# Mutating a minibinder against a phospholipase D

The target was phospholipase D from a candidate division KSB1 bacterium.

Target sequence: MKAIEPTYNWQTAIVDPIVGSSFFDKAAHMIDNARESISICIFTARYYRGQSRNPINSLFNALRRAANRGVDVRILLNQNFSDSQADLHNRFITQYFKAKNFQAAMGGKSTRIHAKLILIDNHITIIGSHNYSARAHKTNFESSVIIKSPEITLFFINEFERLWKSRMLIPGKVTQ

Starting binder: FKEVVEKLAKTTDPAERRAIIVDGFEYVDQLLKEFDKGNYDDENVKFKNAQFAILSSMIDILMKALDEVDS

Structure prediction before any mutation:
């Protein structure tokens, strides 16, 4: 049986490759330059309160500054971990950011969100392997790319909007 | 943590309630750090499960209070 030849939608783009710890500073810088919107899918995220120089906190502080400028910031976090401790942390950080006036939500029960995706101003995509954790910053080999392309970014925005529509909307309880 | 719940019961101003809720989440953050450091072997599974349930309940209480402020 011969494989069906895939159809490609090739795009040109300006790109910046990222390996390792430089991700958080570069992502924070792109977020600080955002003017209209930021949409994030993330599998796991942690906030390291009391570590003012932690680069992961720099990412979240940049998101707060963007929201304060009036940028539409939405963060969608994975639900349905096999590890209940990871689920506890994502529930905590989701609600903590809601308390800080971010638009943060857990994803729907039917789809595991394993993506690590930042979409800025309908033309910047940051995509790769980086979760927002100390392991991604210091321990793991992680790679990502920043892509400047309206076409690529709008493609992922359409996918984000579907996931956002199916987000968990029941406050006060997280079903197993 | 009971102090957070008691303050919420006495407070009606939405901005003051939100500040109390943020304080509550900051307290939970400290407990999560200690929970992450804990060594839980088979002999301590019951204790770990109790700590997890307490943390989950605290988060649920704060989530409900936050929804009330935002409604």
């Amino acid at each position: 049986m011969k494989a069906i030849e895939p159809t490609y939608n090739w795009q040109t783009a300006i790109v910046d490759p990222i390996v390792g710890s430089s991700f958080f500073d570069k992502a924070a810088h792109m977020i600080d330059n955002a003017r209209e919107s930021i949409s994030i899918c993330i599998f796991t995220a942690r906030y390291y309160r009391g570590q003012s120089r932690n680069p992961i906190n720099s990412l979240f502080n940049a998101l707060r500054r963007a929201a304060n400028r009036g940028v539409d910031v939405r963060i969608l976090l994975n639900q349905n971990f096999s590890d209940s401790q990871a689920d506890l942390h994502n529930r905590f950080i989701t609600q903590y950011f809601k308390a800080k006036n971010f638009q943060a939500a857990m994803g729907g029960k039917s789809t595991r969100i394993h993506a690590k995706l930042i979409l800025i101003d309908n033309h910047i995509t940051i995509i790769g392997s980086h979760n927002y954790s100390a392991r991604a910053h210091k321990t793991n080999f992680e790679s990502s790319v920043i892509i400047k392309s309206p076409e690529i970014t709008l493609f992922f925005i359409n996918e984000f909007e579907r996931l956002w529509k199916s987000r968990m909307l029941i406050p006060g309880k997280v079903t197993q | 943590f009971k102090e957070v719940v008691e303050k919420l019961a006495k407070t009606t101003d939405p901005a003051e309630r939100r500040a109390i809720i943020v304080d509550g989440f900051e307290y939970v953050d400290q407990l999560l750090k200690e929970f992450d450091k804990g060594n839980y072997d088979d002999e301590n599974v019951k204790f770990k499960n109790a700590q997890f349930a307490i943390l989950s309940s605290m988060i649920d209480i704060l989530m409900k209070a936050l929804d009330e402020v935002d409604s």

All structures and binding effects here are model predictions, so experiments might show something different.

## Helix 3 and the loop before it

Round 1 made the binder mutations Lys37→Gly and Met63→Arg, and with them the target was predicted to be held more tightly. Loop position 37 had no steady partner before or after, while Arg63 on helix 3 rested against target Gln95 as methionine had. Binder Asp60 lost its salt bridge to target Arg91. These contacts did not explain the gain, but both mutations entered the parent sequence, the best design so far.

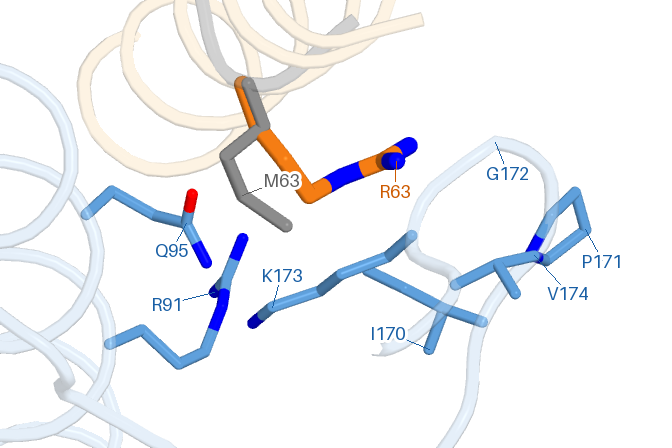
Met63→Arg near target Arg91, Gln95 and Pro171, with the old side chain gray, the new one orange and target residues blue. Only one of the repeated predictions is pictured each time, with dashes for its possible hydrogen bonds; the text goes by what most predictions agree on, which may be fewer bonds.

Next to the parent sequence, the Asn44→Asp variant of round 2 was modelled to bind worse. Neither loop residue steadily touched the target, and a new hydrogen bond from binder Glu26 to target Tyr96 offered no reason for the loss. Asn44 stayed.

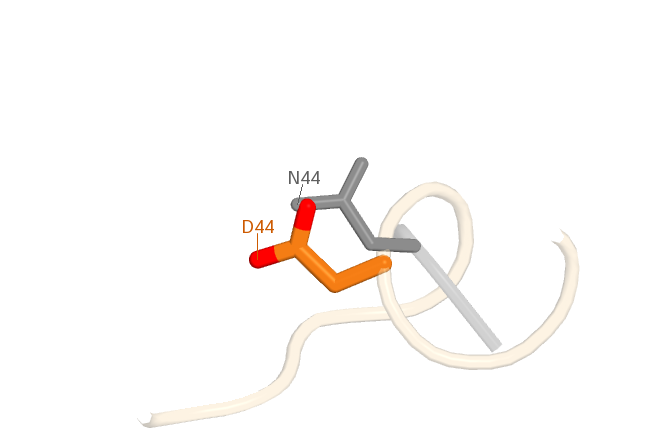
Asn44→Asp, with no target residue close enough to draw.

## The face formed by helices 2 and 3

Taken as a pair, Asp36→Leu and Ser56→Asp in round 3 appeared to disfavor predicted binding strongly, leaving no reliable complex. Asp36 had hydrogen-bonded to target Gln85 and His89, which a leucine side chain cannot do, and Ser56 to target Arg91. Either mutation could have been responsible, and both were dropped.

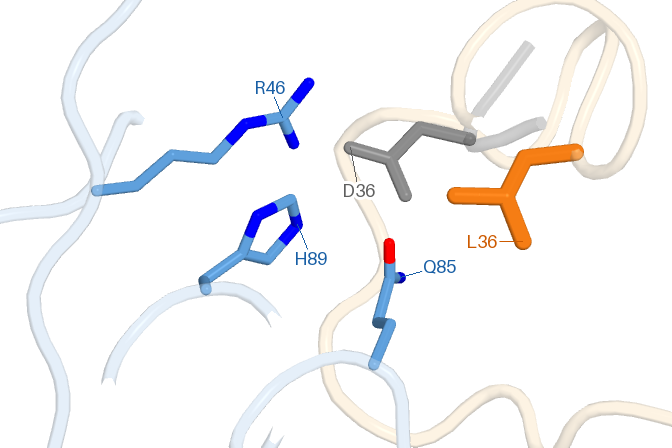
Asp36→Leu beside target Arg46, Gln85 and His89.

Round 4 examined Leu66→Asn with Asp67→Pro, and the computed result was a large loss, with the binder's placement uncertain. Leu66 had lain against target Lys98 and Ala99, whereas Asp67 only grazed the target. Asparagine may have spoiled a nonpolar contact, or proline may have distorted helix 3.

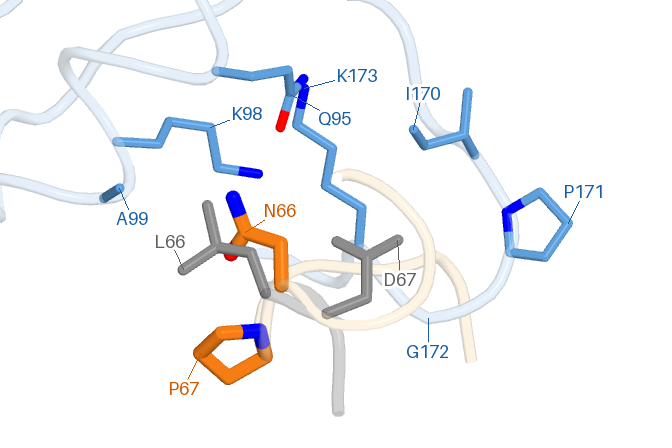
Leu66→Asn and Asp67→Pro laid onto the parent's pose, near target Lys98, Ala99 and Pro171.

With Phe25→Leu, Lys33→Arg, Phe35→Met and Asp36→Arg swapped in for round 5, the design ended up a much weaker predicted binder that could not be docked convincingly. Phe25 had nestled among target Phe92, Gln95, Tyr96 and Ala99. Lys33 had bonded to the backbone of target Arg49, and binder Phe35 and Asp36 had met target Gln85. Lost aromatic surface or a positive charge near target Arg46 could have hurt.

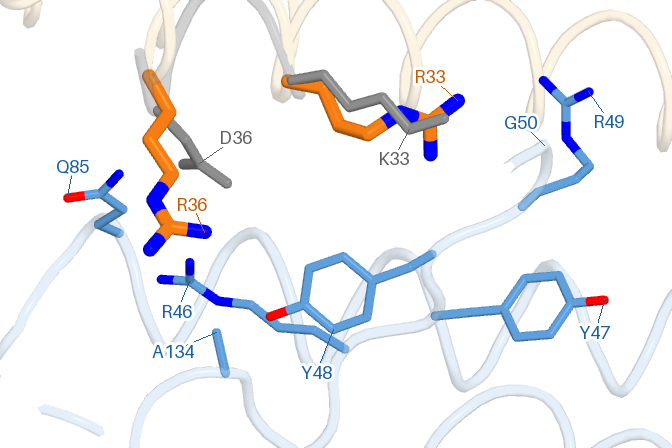
Asp36→Arg and Lys33→Arg laid onto the parent's pose, near target Arg46, Arg49 and Gln85.

Introducing Val22→Phe and Arg63→Leu in round 6 sharply lowered predicted affinity, and no dependable binding mode emerged. Val22 had sat against target Ala99, and Arg63 against target Gln95. A phenyl ring may have been too bulky at position 22, though its effect could not be separated from the loss of arginine.

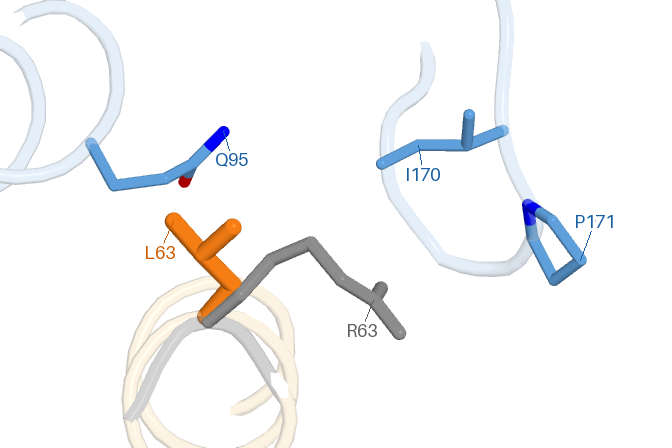
Arg63→Leu laid onto the parent's pose, near target Gln95, Ile170 and Pro171.

With Asp29→Tyr and Leu55→Glu in round 7, the target was expected to be held far more weakly, in no clear orientation. Asp29 had formed a salt bridge with target Arg49 and touched target Phe92, while Leu55 had met target Leu88. Crowding by tyrosine and a charge against that leucine were both plausible causes.

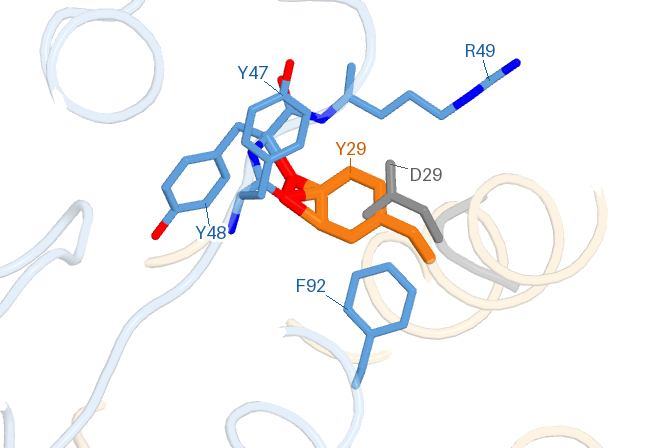
Asp29→Tyr beside target Tyr47, Arg49 and Phe92.

Compared with the parent sequence, round 8's Glu26→Ile and Ile59→Asn variant bound far worse in the prediction, without a trustworthy arrangement. Glu26 had contacted target Arg49 and Tyr96, and Ile59 had covered target Leu88 and Phe92. Burying an amide there would probably be costly, since those hydrophobic side chains cannot replace its hydrogen bonds to water.

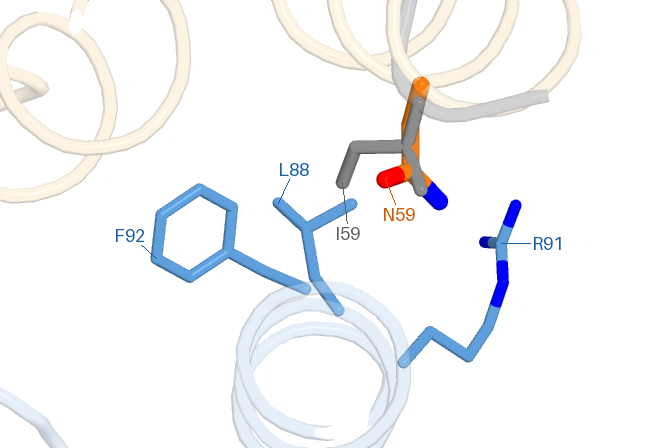
Ile59→Asn laid onto the parent's pose, near target Leu88, Arg91 and Phe92.

On its own, Leu66→Val in round 9 appeared to disfavor modelled binding. Valine still reached target Lys98 and Ala99. Binder Arg63 picked up target Pro171, but binder Glu26 no longer leaned on target Tyr96. The shorter, β-branched side chain perhaps suited the helix less well, and the parent sequence remained that of round 1.

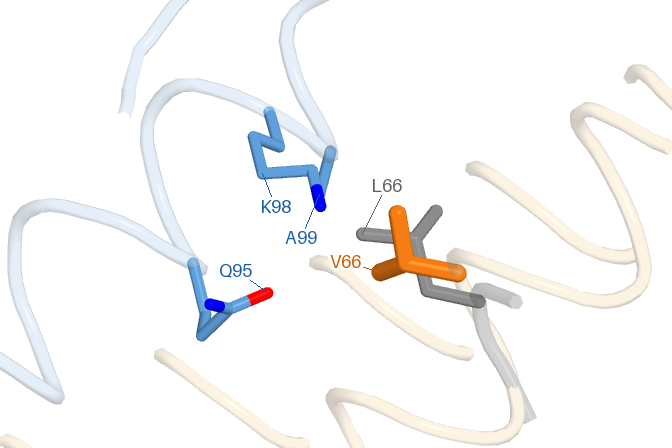
Leu66→Val beside target Gln95, Lys98 and Ala99.

Round 10 tested Leu32→Met on helix 2, and the result was a predicted gain. Methionine kept target His89 and Phe92 but left target Leu88, which binder Phe47 now covered while bonding through its backbone to target Gln85. Binder Tyr40 reached target Tyr48, and binder Phe35 and Asp36 lost their contacts. The flexible methionine may have let the loop settle onto the target, and it was kept.

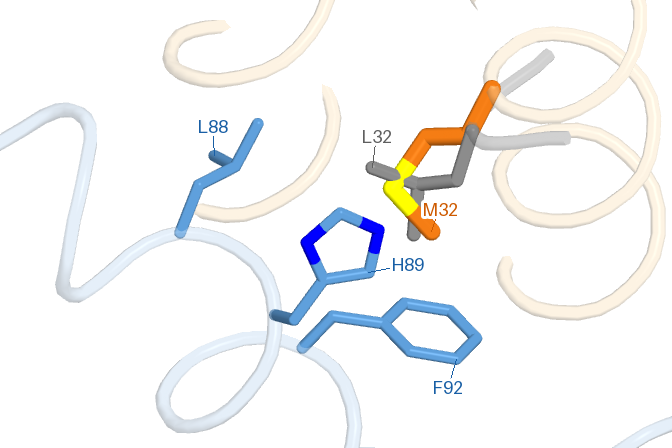
Leu32→Met beside target Leu88, His89 and Phe92.

## The loop and its flanking helices

Swapping in Lys33→Gln, Asp36→Thr, Asp42→Asn and Asn44→Asp in round 11 gave a stronger predicted binder. Gln33 preserved the hydrogen bond to the backbone of target Arg49, and position 36 stayed unengaged. The salt bridge to target Arg135 passed from binder position 42 to 44, while binder Tyr40 and Asp41 gained hydrogen bonds to target His89 and Gln51, respectively. Asn44→Asp had lost alone in round 2, so its value may have depended on its neighbors. All four were carried forward.

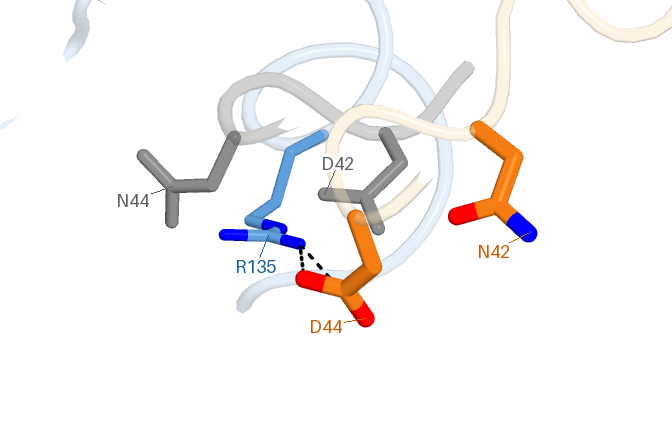
Asp42→Asn and Asn44→Asp beside target Arg135.

Introducing Arg63→Lys in round 12 left computed affinity about the same. Lysine, also long and positive, still lay against target Gln95. The salt bridge from binder Asp60 to target Arg91 returned without evident benefit, and Arg63 stayed.

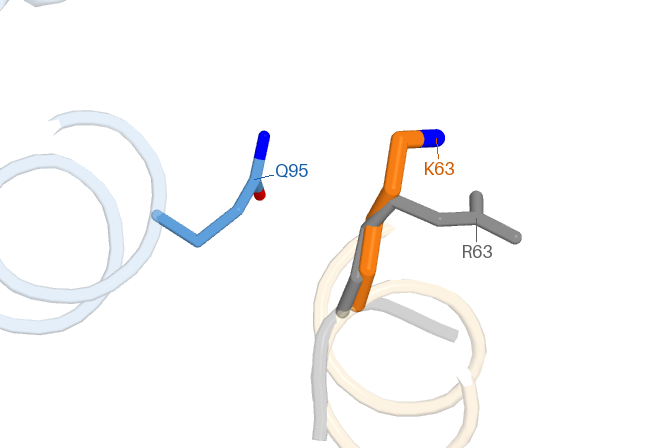
Arg63→Lys beside target Gln95.

With Phe47→Met, Phe52→Glu, Leu66→Val and Asp67→Gly in round 13, the predicted hold on the target was far weaker. Both phenylalanines had covered target Leu88, and neither replacement did, although Glu52 hydrogen-bonded to target Ser84 and Gln85. Val66 kept its partners, Gly67 had none, and binder Gln33, Asp41 and Glu43 lost hydrogen bonds. Uncovering Leu88 likely mattered, but Leu66→Val had already been unfavorable alone.

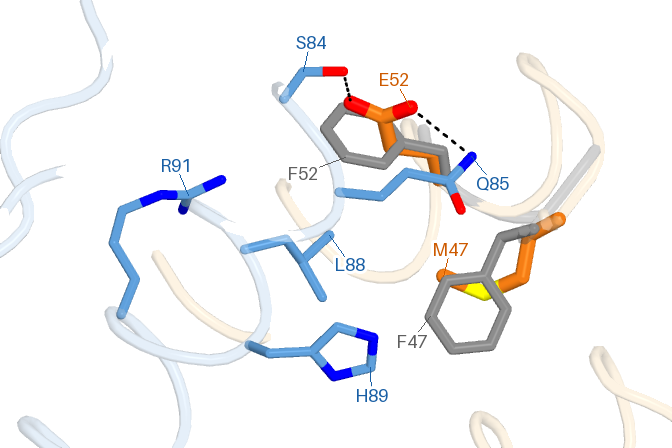
Phe52→Glu and Phe47→Met beside target Ser84, Gln85, Leu88 and His89.

Against the parent sequence, round 14's combination of Val22→Trp, Phe25→Tyr, Leu55→Gln and Leu66→Tyr was predicted to bind far worse, with no credible docking. Binder Val22, Phe25 and Leu66 had all converged on target Ala99, so larger rings may have overfilled that space. Glutamine also put a polar group where Leu55 had met target Leu88.

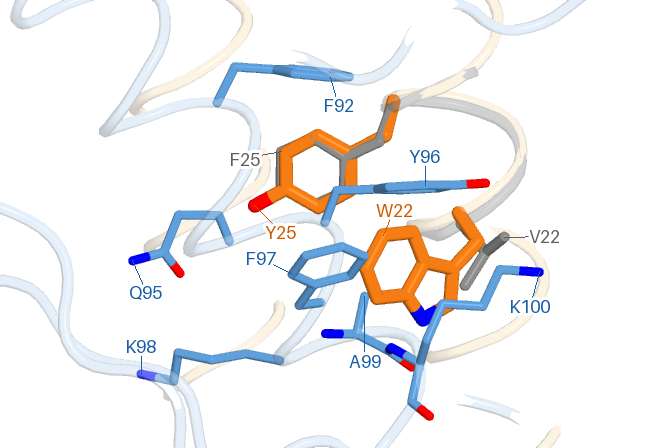
Phe25→Tyr and Val22→Trp laid onto the parent's pose, near target Phe92, Tyr96, Ala99 and Lys100.

Taken alone, Leu55→Ile in round 15 appeared roughly neutral for predicted binding. Isoleucine maintained the contact with target Leu88, suggesting that exact branching mattered little here. The parent sequence kept leucine.

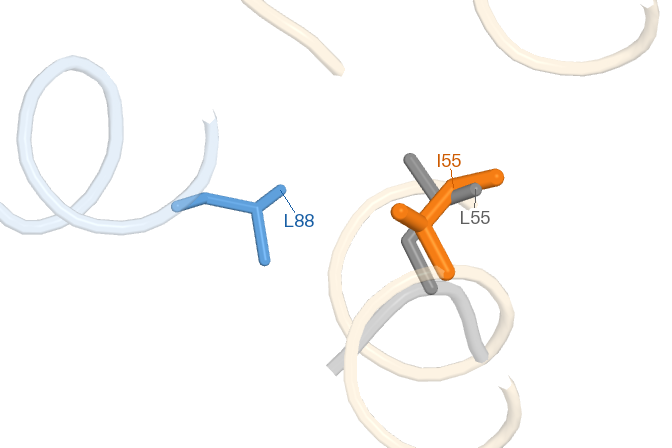
Leu55→Ile beside target Leu88.

Round 16 examined Lys7→Glu, Tyr40→Asp, Glu43→Asp and Val69→Leu, and the result was a modelled loss. Positions 7 and 69 made no steady contact either way. Asp40 still touched target Tyr48 but gave up target His89 and Arg46, and binder Asp41 let go of target Gln51 and Ala134. Asp43 gained a salt bridge to target Arg46, which apparently did not compensate.

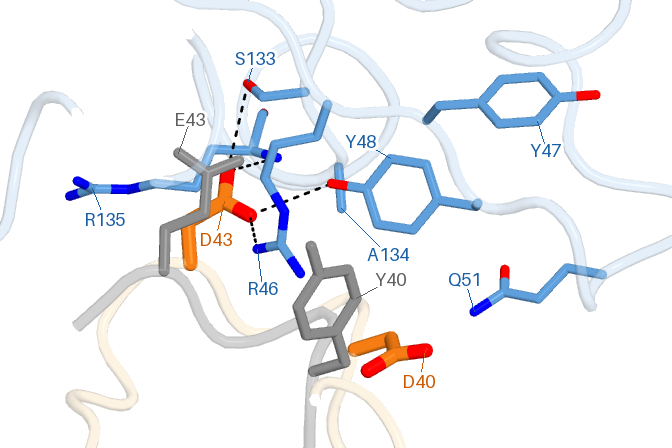
Glu43→Asp and Tyr40→Asp beside target Arg46, Tyr48, Ser133 and Arg135.

## Around target Phe92

Once Lys46→Asn and Ile59→Asn were swapped in for round 17, the binder came out much weaker in the prediction and could not be reliably placed. Lys46 had rested on target Gln85, and Ile59 on target Leu88 and Phe92. The echo of round 8 cast suspicion on Asn59, although it was never tested alone.

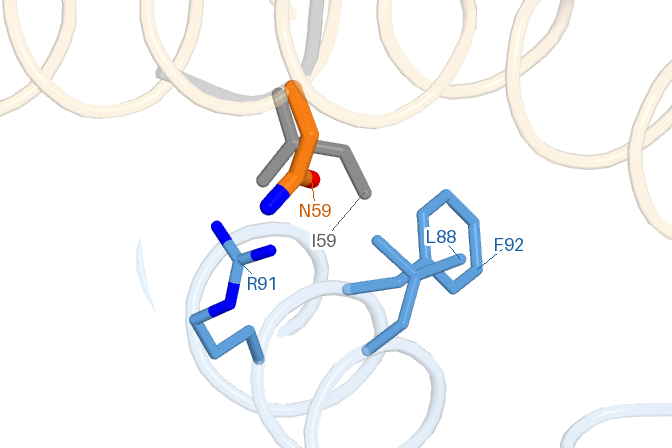
Ile59→Asn superimposed on the parent's pose, with target Leu88, Arg91 and Phe92.

Introducing Asp29→Ala in round 18 raised predicted affinity. In this parent sequence, Asp29 touched target Arg49 and Phe92 without its earlier salt bridge. Alanine kept both partners and added target Tyr47, to which binder Glu26 now hydrogen-bonded. A small, helix-favoring residue probably allowed a closer approach, consistent with the possible crowding by tyrosine in round 7. The mutation was kept.

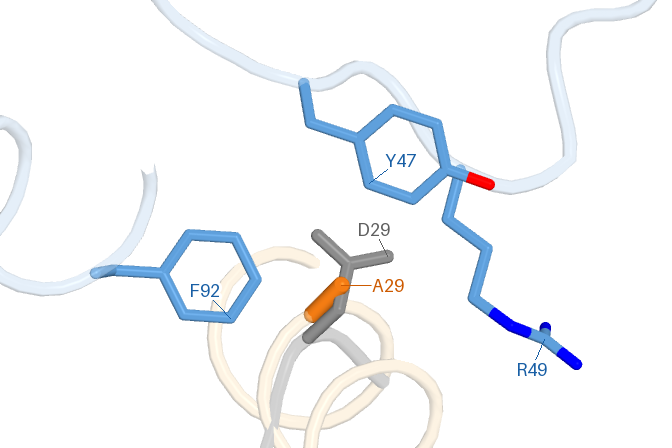
Asp29→Ala beside target Tyr47, Arg49 and Phe92.

## The whole interface

The best design came from round 18 and was predicted to bind far better than the start. It carried Asp29→Ala, Leu32→Met, Lys33→Gln, Asp36→Thr, Lys37→Gly, Asp42→Asn, Asn44→Asp and Met63→Arg.

Final binder: FKEVVEKLAKTTDPAERRAIIVDGFEYVAQLMQEFTGGNYDNEDVKFKNAQFAILSSMIDILRKALDEVDS

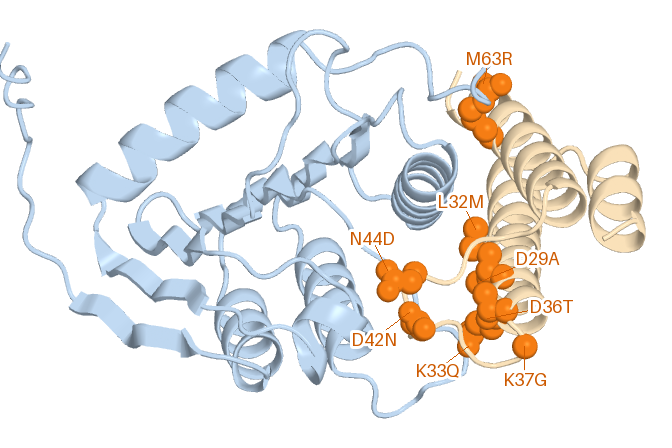
The final complex, with the target pale blue, the binder pale orange and side chains that differ from the start as orange spheres.

The predictions favored a hydrophobic face along the target helix from Leu88 to Ala99. Binder Phe47, Phe52, Ile59 and either leucine or isoleucine at 55 covered target Leu88. Binder Phe25, a small Ala29 and a flexible Met32 surrounded target Phe92, and binder Val22 and Leu66 flanked target Ala99.

Around that core they favored polar partners: binder Glu26 and Gln33 at target Arg49, binder Tyr40 at target His89, acidic loop residues 41, 43 and 44 near target Arg46, Arg135 and Lys138, and arginine or lysine at binder position 63.

They disfavored valine at binder position 66. Judging only from combined mutations, they also argued against polar replacements in the hydrophobic core, large rings at 22 or 29, and proline in helix 3.